Side-chain edits in a nanobody designed against acidic phospholipase A2 Cvv-E6a

Target, acidic phospholipase A2 Cvv-E6a from Crotalus viridis viridis: SLVQFETLIMKIAGRSGLLWYSAYGCYCGWGGHGLPQDATDRCCFVHDCCYGKATDCNPKTVSYTYSEENGEIVCGGDNPCGTQICECDKAAAICFRDNIPSYSNKYWLFLPKNCRGDPEPC

Starting nanobody: QVQLQESGGGLVQAGGSLRLSCTTSGFTLDDYTLSWFRQAPGEEREFVGAIVGLIDRTYYADSVKGRFTISRDNAKNTFYLQMNSLKTEDTAVYYCAAFRSFIASSPPGRERAYWGQGTQVTVSS

Predicted starting complex, target first:
């Protein structure tokens, strides 16, 4: 679920996803057109594509199961689609963490009209 | 139609306090990140702080931590910036903004963020 995704971002990247990644670039909190603006925006592009592969549940609402082992999030439980979404969210949170050094405030609250170019295929 | 309007700006002595209000209409506060920004002449707009409606948590820029507090009143469709221990470097036009509390993509054609018109805060020495 969206709340679980926020929790994973807090745990893995150490910052609020709802604050910093809800309105960033062309794909964070917004998707469907233009070129990803930077590495962080590409994290969101890949995450959007990952959600698109999970067709058996609603990615924003499905509740998934995970455990924490030695500081690592381990996805798994009774719901295969939920596990797919958990893996998407985990990968995005890791991607956000790894790209914090290049996160730029100029892309925060970026105007959708500035999202130009042909979108990349997933 | 979504609207945001700031009020409460003015002139205040250094060390003093001021409370800004952002009155909103056209959306549910819980669905949005409710934020304050400021901009001094010739500078880029700077994040001040936010309350994330979905999880009811506040976040602040390092420059204002411990001095500024964000709160909201859903019944009045209003959120606030309480500014204490004001410094001359806090002088700026303050803007309220609201943006949707999503991390995953939204359908095209929706506004990403809504902004107020700004209110001047001047801190004199």
């Amino acid at each position: 679920s969206l709340v679980q995704f926020e929790t994973l971002i807090m745990k893995i990247a150490g910052r609020s996803g709802l604050l910093w990644y809800s309105a960033y670039g062309c794909y964070c909190g917004w998707g469907g057109h233009g070129l990803p603006q930077d590495a962080t925006d590409r994290c969101c592009f890949v995450h959007d594509c990952c959600y698109g592969k999970a067709t058996d549940c609603n990615p924003k609402t499905v509740s998934y199961t995970y455990s924490e082992e030695n500081g690592e999030i381990v996805c798994g439980g009774d719901n295969p689609c939920g596990t797919q979404i958990c893996e998407c969210d985990k990968a995005a949170a890791i991607c956000f963490r790894d790209n914090i050094p290049s996160y730029s405030n100029k892309y925060w609250l970026f105007l959708p009209k500035n999202c130009r170019g042909d979108p990349e295929p997933c | 139609q979504v609207q945001l309007q700031e009020s409460g700006g003015g002139l205040v002595q250094a060390g003093g306090s001021l409370r800004l209000s952002c009155t909103t209409s056209g959306f549910t506060l819980d669905d949005y990140t409710l934020s304050w920004f400021r901009q001094a002449p010739g500078e880029e707009r700077e994040f001040v702080g936010a309350i994330v409606g979905l999880i009811d948590r506040t976040y602040y820029a390092d420059s204002v931590k411990g001095r500024f507090t964000i709160s909201r009143d859903n019944a009045k469709n209003t959120f606030y910036l309480q500014m204490n221990s004001l410094k001359t470097e806090d002088t700026a036009v303050y803007y309220c903004a609201a943006f949707r509390s999503f991390i995953a993509s939204s359908p095209p054609g929706r506004e990403r963020a809504y902004w107020g018109q700004g209110t001047q805060v001047t801190v004199s020495s």

The site centred on a hydrophobic pocket, lined by target Leu2, Phe5, Leu18, Tyr21 and Phe96, that received the binder's CDR3 loop. CDR2 lay against target Leu18, and framework aromatics covered target Leu19, Trp108 and Leu109. Numbering is sequential along each chain, and residues are the binder's unless labelled as the target's. All structures and outcomes were computed predictions, and none was measured.

For predicted binding, the first mutant, Ile103 to Ser with Arg112 to Met, was detrimental. In CDR3, Ile103 had filled the pocket, which the small, polar serine left vacant. Met112 still lay against target Ala23 and Trp30 but lost arginine's hydrogen bonds to the backbone of target Gly25, Cys28 and Phe110. Either loss could have been responsible.

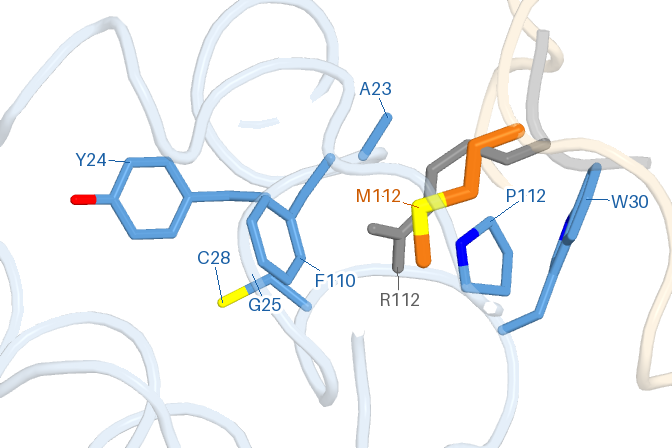
Arg112 to Met near target Gly25, Cys28, Trp30 and Phe110, with the old side chain gray, the new one orange and target residues blue. Only one of the repeated predictions is pictured each time, with dashes for its possible hydrogen bonds; the text goes by what most predictions agree on, which may be fewer bonds.

Ile55 to Leu with Phe102 to Lys likely meant far worse binding. In CDR2, Leu55 kept the contacts with target Glu6 and Leu18. In CDR3, Lys102 lost the packing against target Leu2 and a backbone hydrogen bond to target Ser22. A charge may have been unwelcome at the pocket's nonpolar rim, though neither edit was tested alone.

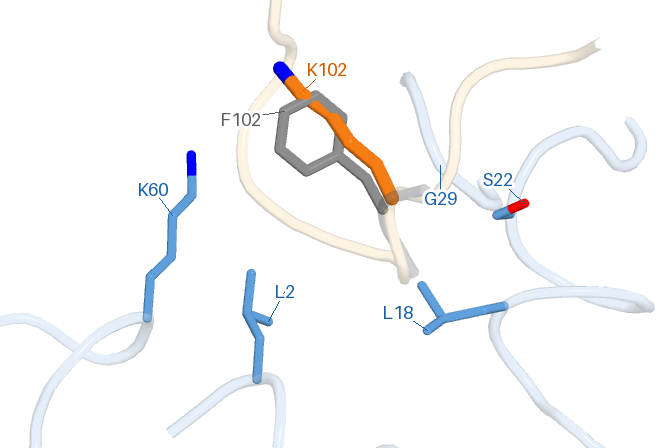
Phe102 to Lys near target Leu2, Leu18 and Ser22.

After Ser101 to Ala and Phe102 to Asn, the binder was predicted to hold the target more tightly than the running best did. Both new residues only grazed the target, but Thr33 in CDR1 gained a hydrogen bond to the backbone of target Leu18 and contact with target Leu19. The smaller, uncharged pair may have let the loops settle differently. This mutant became the running best.

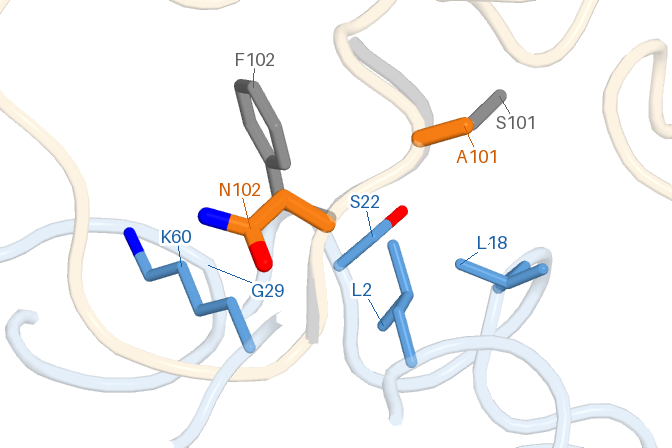
Ser101 to Ala and Phe102 to Asn near target Leu2, Leu18 and Ser22.

Carrying Pro108 to Lys, the binder was expected to bind no differently from the running best. This CDR3 proline had only brushed target Trp30, and lysine found no steady partner, so little seemed at stake. The edit was not kept.

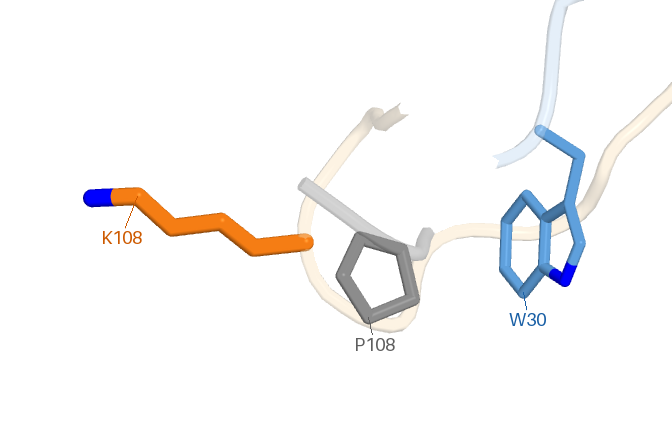
Pro108 to Lys near target Trp30.

For modelled binding, Val52 to Tyr with Phe99 to His was severely detrimental. Val52 in CDR2 had rested on target Leu18, and Phe99 in CDR3 on target Leu19, Ala23, Trp108 and Leu109. The mutant could not be placed reliably, so crowding by tyrosine and poorer packing by the more polar histidine remained conjectures.

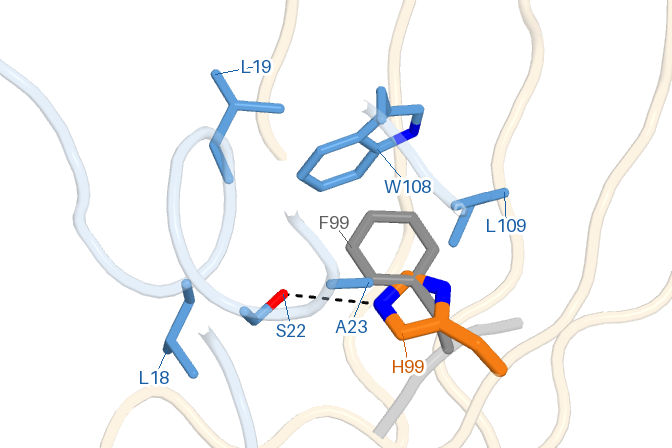
Phe99 to His near target Leu19, Ala23, Trp108 and Leu109.

The prediction for Val52 to Phe with Ile103 to Phe was far worse binding. Again no dependable arrangement of the complex emerged. Both branched residues had fitted against target Leu18, with Ile103 inside the pocket, and an aromatic ring may have been too bulky at either position.

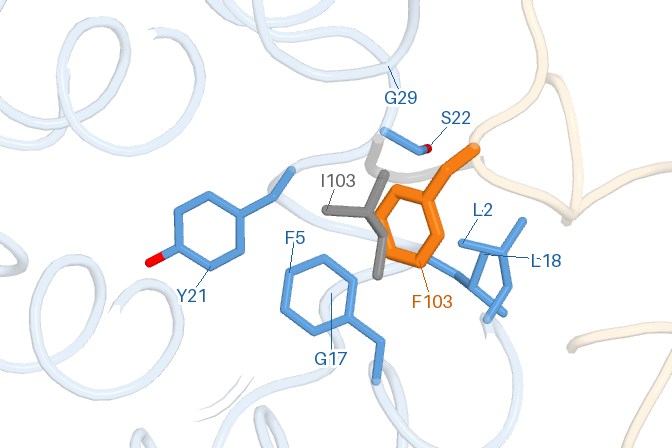
Ile103 to Phe near target Leu2, Phe5, Leu18 and Tyr21.

After Arg100 to Lys and Ala101 to Tyr in CDR3, the modelled binder held on far more loosely than the running best. Tyr101 gained packing against target Leu18, but position 100 lost its backbone hydrogen bond to target Ser22, and Thr33 no longer pressed against target Leu19. Accommodating the ring may have disturbed the loop, although the lysine could also have contributed.

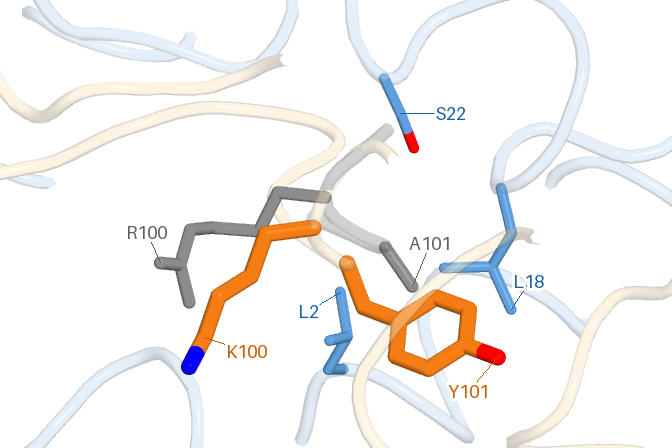
Arg100 to Lys and Ala101 to Tyr near target Leu2, Leu18 and Ser22.

With Gly109 to Phe in CDR3, the binder was predicted to be about as strong as the running best. Like glycine, the ring merely skimmed target Trp30, apparently adding no useful packing. Gly109 was retained.

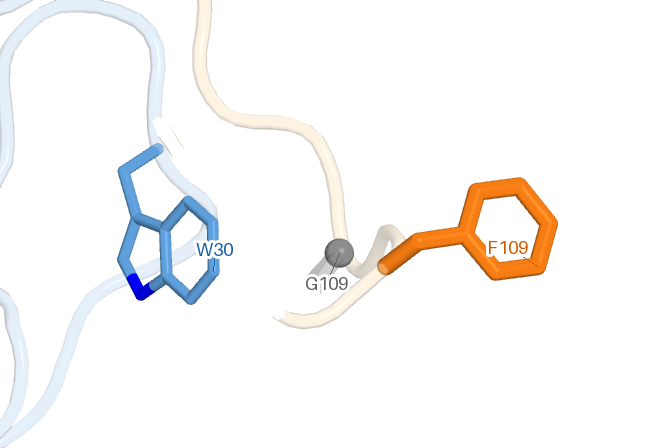
Gly109 to Phe near target Trp30.

For computed binding, Ala113 to Val was beneficial. Near the end of CDR3, alanine had scarcely reached target Leu109, whereas valine packed against it as Arg112 gave up that contact. The added methyl groups plausibly fitted this hydrophobic patch better. The edit was carried forward.

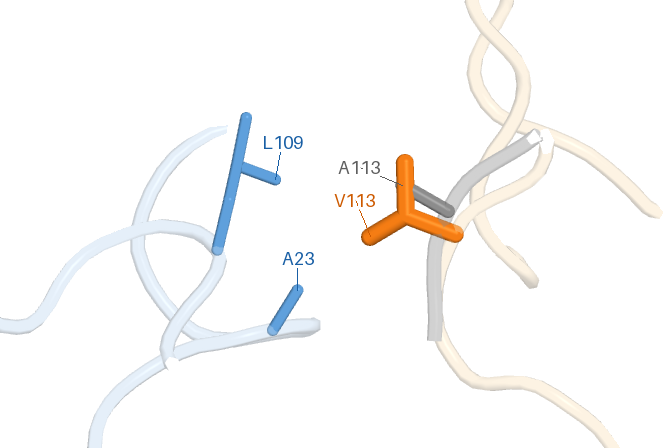
Ala113 to Val near target Ala23 and Leu109.

Asn102 to Arg with Ser105 to Gln pointed to worse predicted binding. Position 102 touched the target only lightly before and after. Further along CDR3, the backbone of Ser105 had hydrogen-bonded to target Asp48 and Lys60, and those bonds vanished with glutamine. That loss, or the new positive charge at 102, could explain the result.

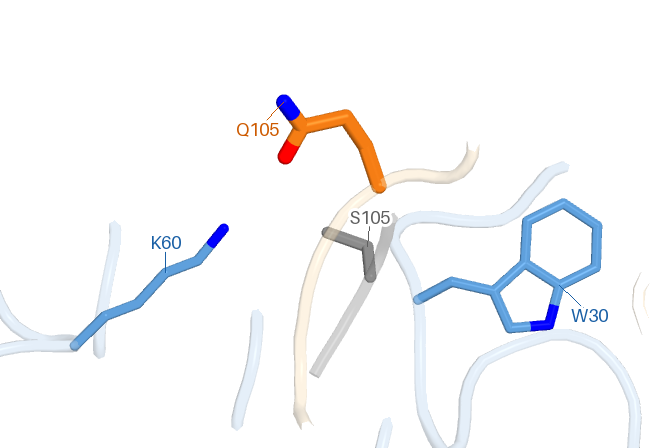
Ser105 to Gln near target Trp30 and Lys60, with the old binder overlaid on the new pose.

After Ala50 to Ile in CDR2, the binder was expected to hold on far more loosely than the running best. Alanine had lain just within reach of target Leu19. Isoleucine made only glancing contacts, and the binder shifted. Despite new contacts elsewhere, Phe37 lost target Trp108, Phe47 lost target Leu19, and Thr33 lost its hydrogen bond, suggesting too little room for the larger side chain.

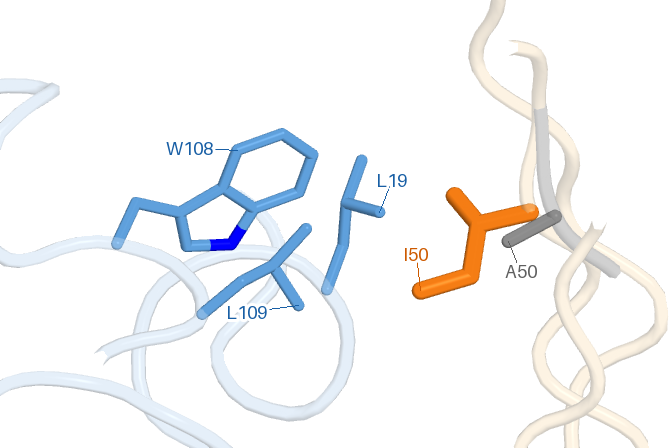
Ala50 to Ile near target Leu19, Trp108 and Leu109, with the old binder overlaid on the new pose.

Carrying Thr33 to Val and Ala101 back to Ser, the mutant was predicted to be a stronger binder than the running best. Valine gave up threonine's hydrogen bond to target Leu18 and its packing on target Leu19, while Ser101 made only slight contact. However, Ile55 regained target Leu18, and target Ser22 gained packing from Phe99 and a hydrogen bond from the Asn102 backbone. Better seating of these neighbours may have outweighed the losses. Both edits were kept.

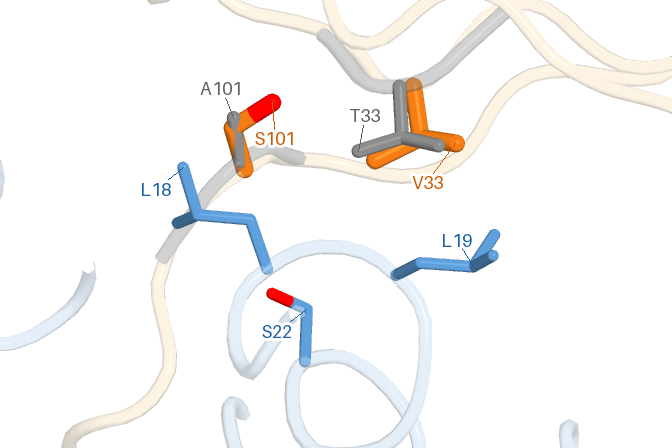
Thr33 to Val and Ala101 to Ser near target Leu18, Leu19 and Ser22.

For predicted binding, Ile103 to Val with Glu111 to Arg was detrimental. Valine still occupied the pocket, though with less volume. Glu111 had been peripheral, but Arg111 bonded to the backbone of target Ala23, Gly25, Cys28 and Phe110, while Arg112 lost its hold on target Ala23 and Gly25. Competition between the arginines or a less filled pocket may have been the cause.

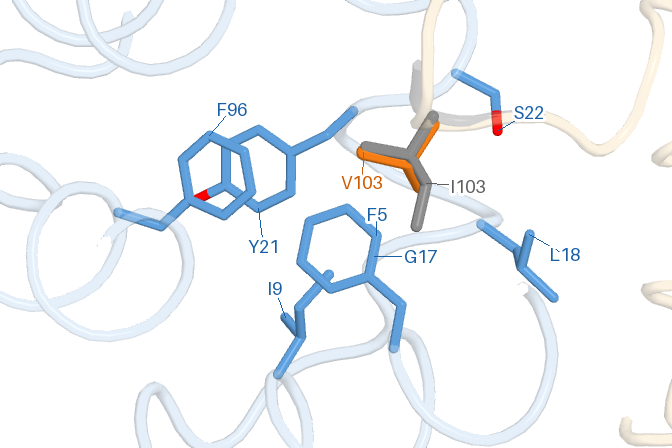
Ile103 to Val near target Phe5, Ile9, Tyr21 and Phe96.

The forecast for Ser105 to Thr with Gly109 to Phe was essentially unchanged binding. Threonine traded hydrogen bonds to target Tyr27, Trp30 and Asp48 for one to target Gly31 and packing against target Asp48, perhaps an even exchange. Phe109 made no lasting contact. Neither edit was kept.

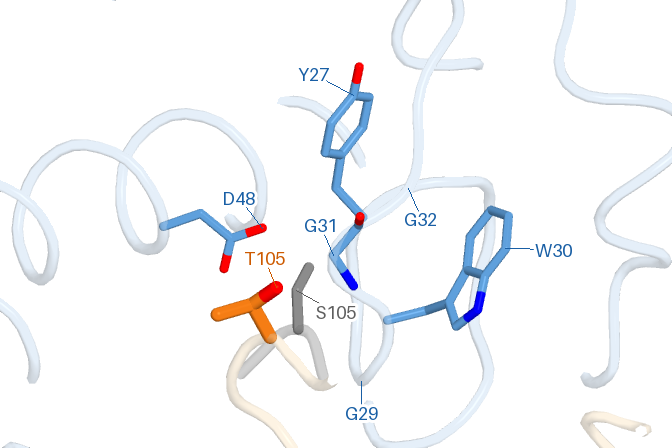
Ser105 to Thr near target Tyr27, Trp30, Gly31 and Asp48.

After Ala104 to Gly and Glu111 to Pro, the modelled binder held on about as tightly as the running best. Glycine lost the packing against target Tyr51 but formed backbone hydrogen bonds with target Gly29 and Trp30, while Ser105 lost bonds to that same loop. Pro111 had no stable partner. Gains and losses may have cancelled, and the running best stood.

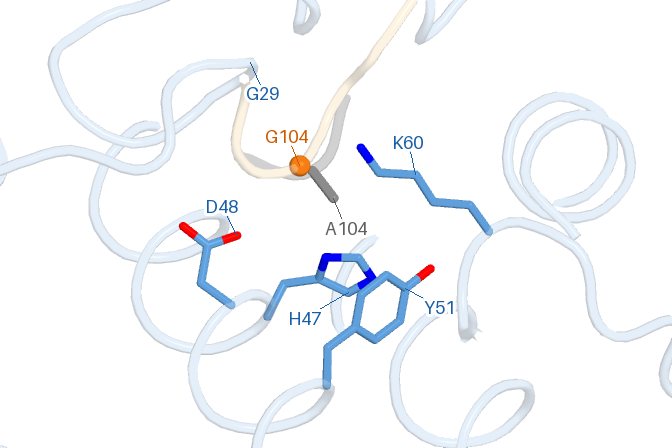
Ala104 to Gly near target Gly29, Asp48 and Tyr51.

The best design overall differed from the start by Thr33 to Val, Phe102 to Asn and Ala113 to Val. It was predicted to bind far better than the start, through a confidently modelled interface.

Final nanobody: QVQLQESGGGLVQAGGSLRLSCTTSGFTLDDYVLSWFRQAPGEEREFVGAIVGLIDRTYYADSVKGRFTISRDNAKNTFYLQMNSLKTEDTAVYYCAAFRSNIASSPPGRERVYWGQGTQVTVSS

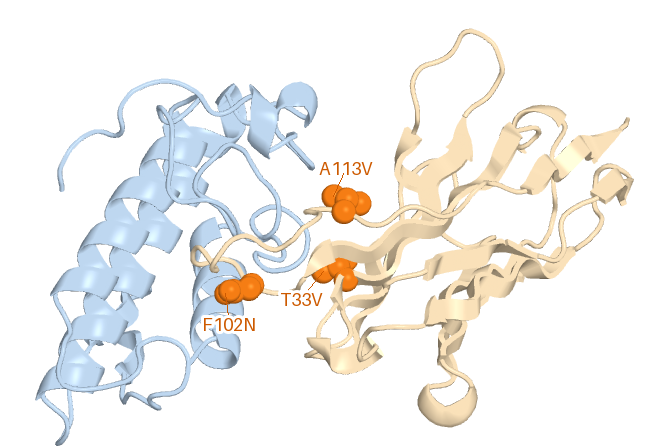
The final complex, with the target pale blue, the binder pale orange and side chains that differ from the start as orange spheres.

Overall, the predictions favored a branched aliphatic residue, Ile103, in the target's pocket, with Val52, Leu54 and Ile55 around target Leu18. Aromatic Phe37, Phe47, Phe99 and Trp115 covered the patch formed by target Leu19, Trp108 and Leu109, where Val113 gave the only gain traceable to a single edit. The loop around target Trp30 suited hydrogen-bonding partners, namely Arg112 and a small hydroxyl residue at 105. Val33, Ser101 and uncharged Asn102 were favored in combination, while the edits at 108 and 109 made little difference. The predictions argued against bulk at 50 and, less certainly because the edits were paired, against aromatic rings at 52, 101 or 103, histidine at 99, positive charge at 102 or 111, glutamine at 105, shrinking Ile103 and replacing Arg112.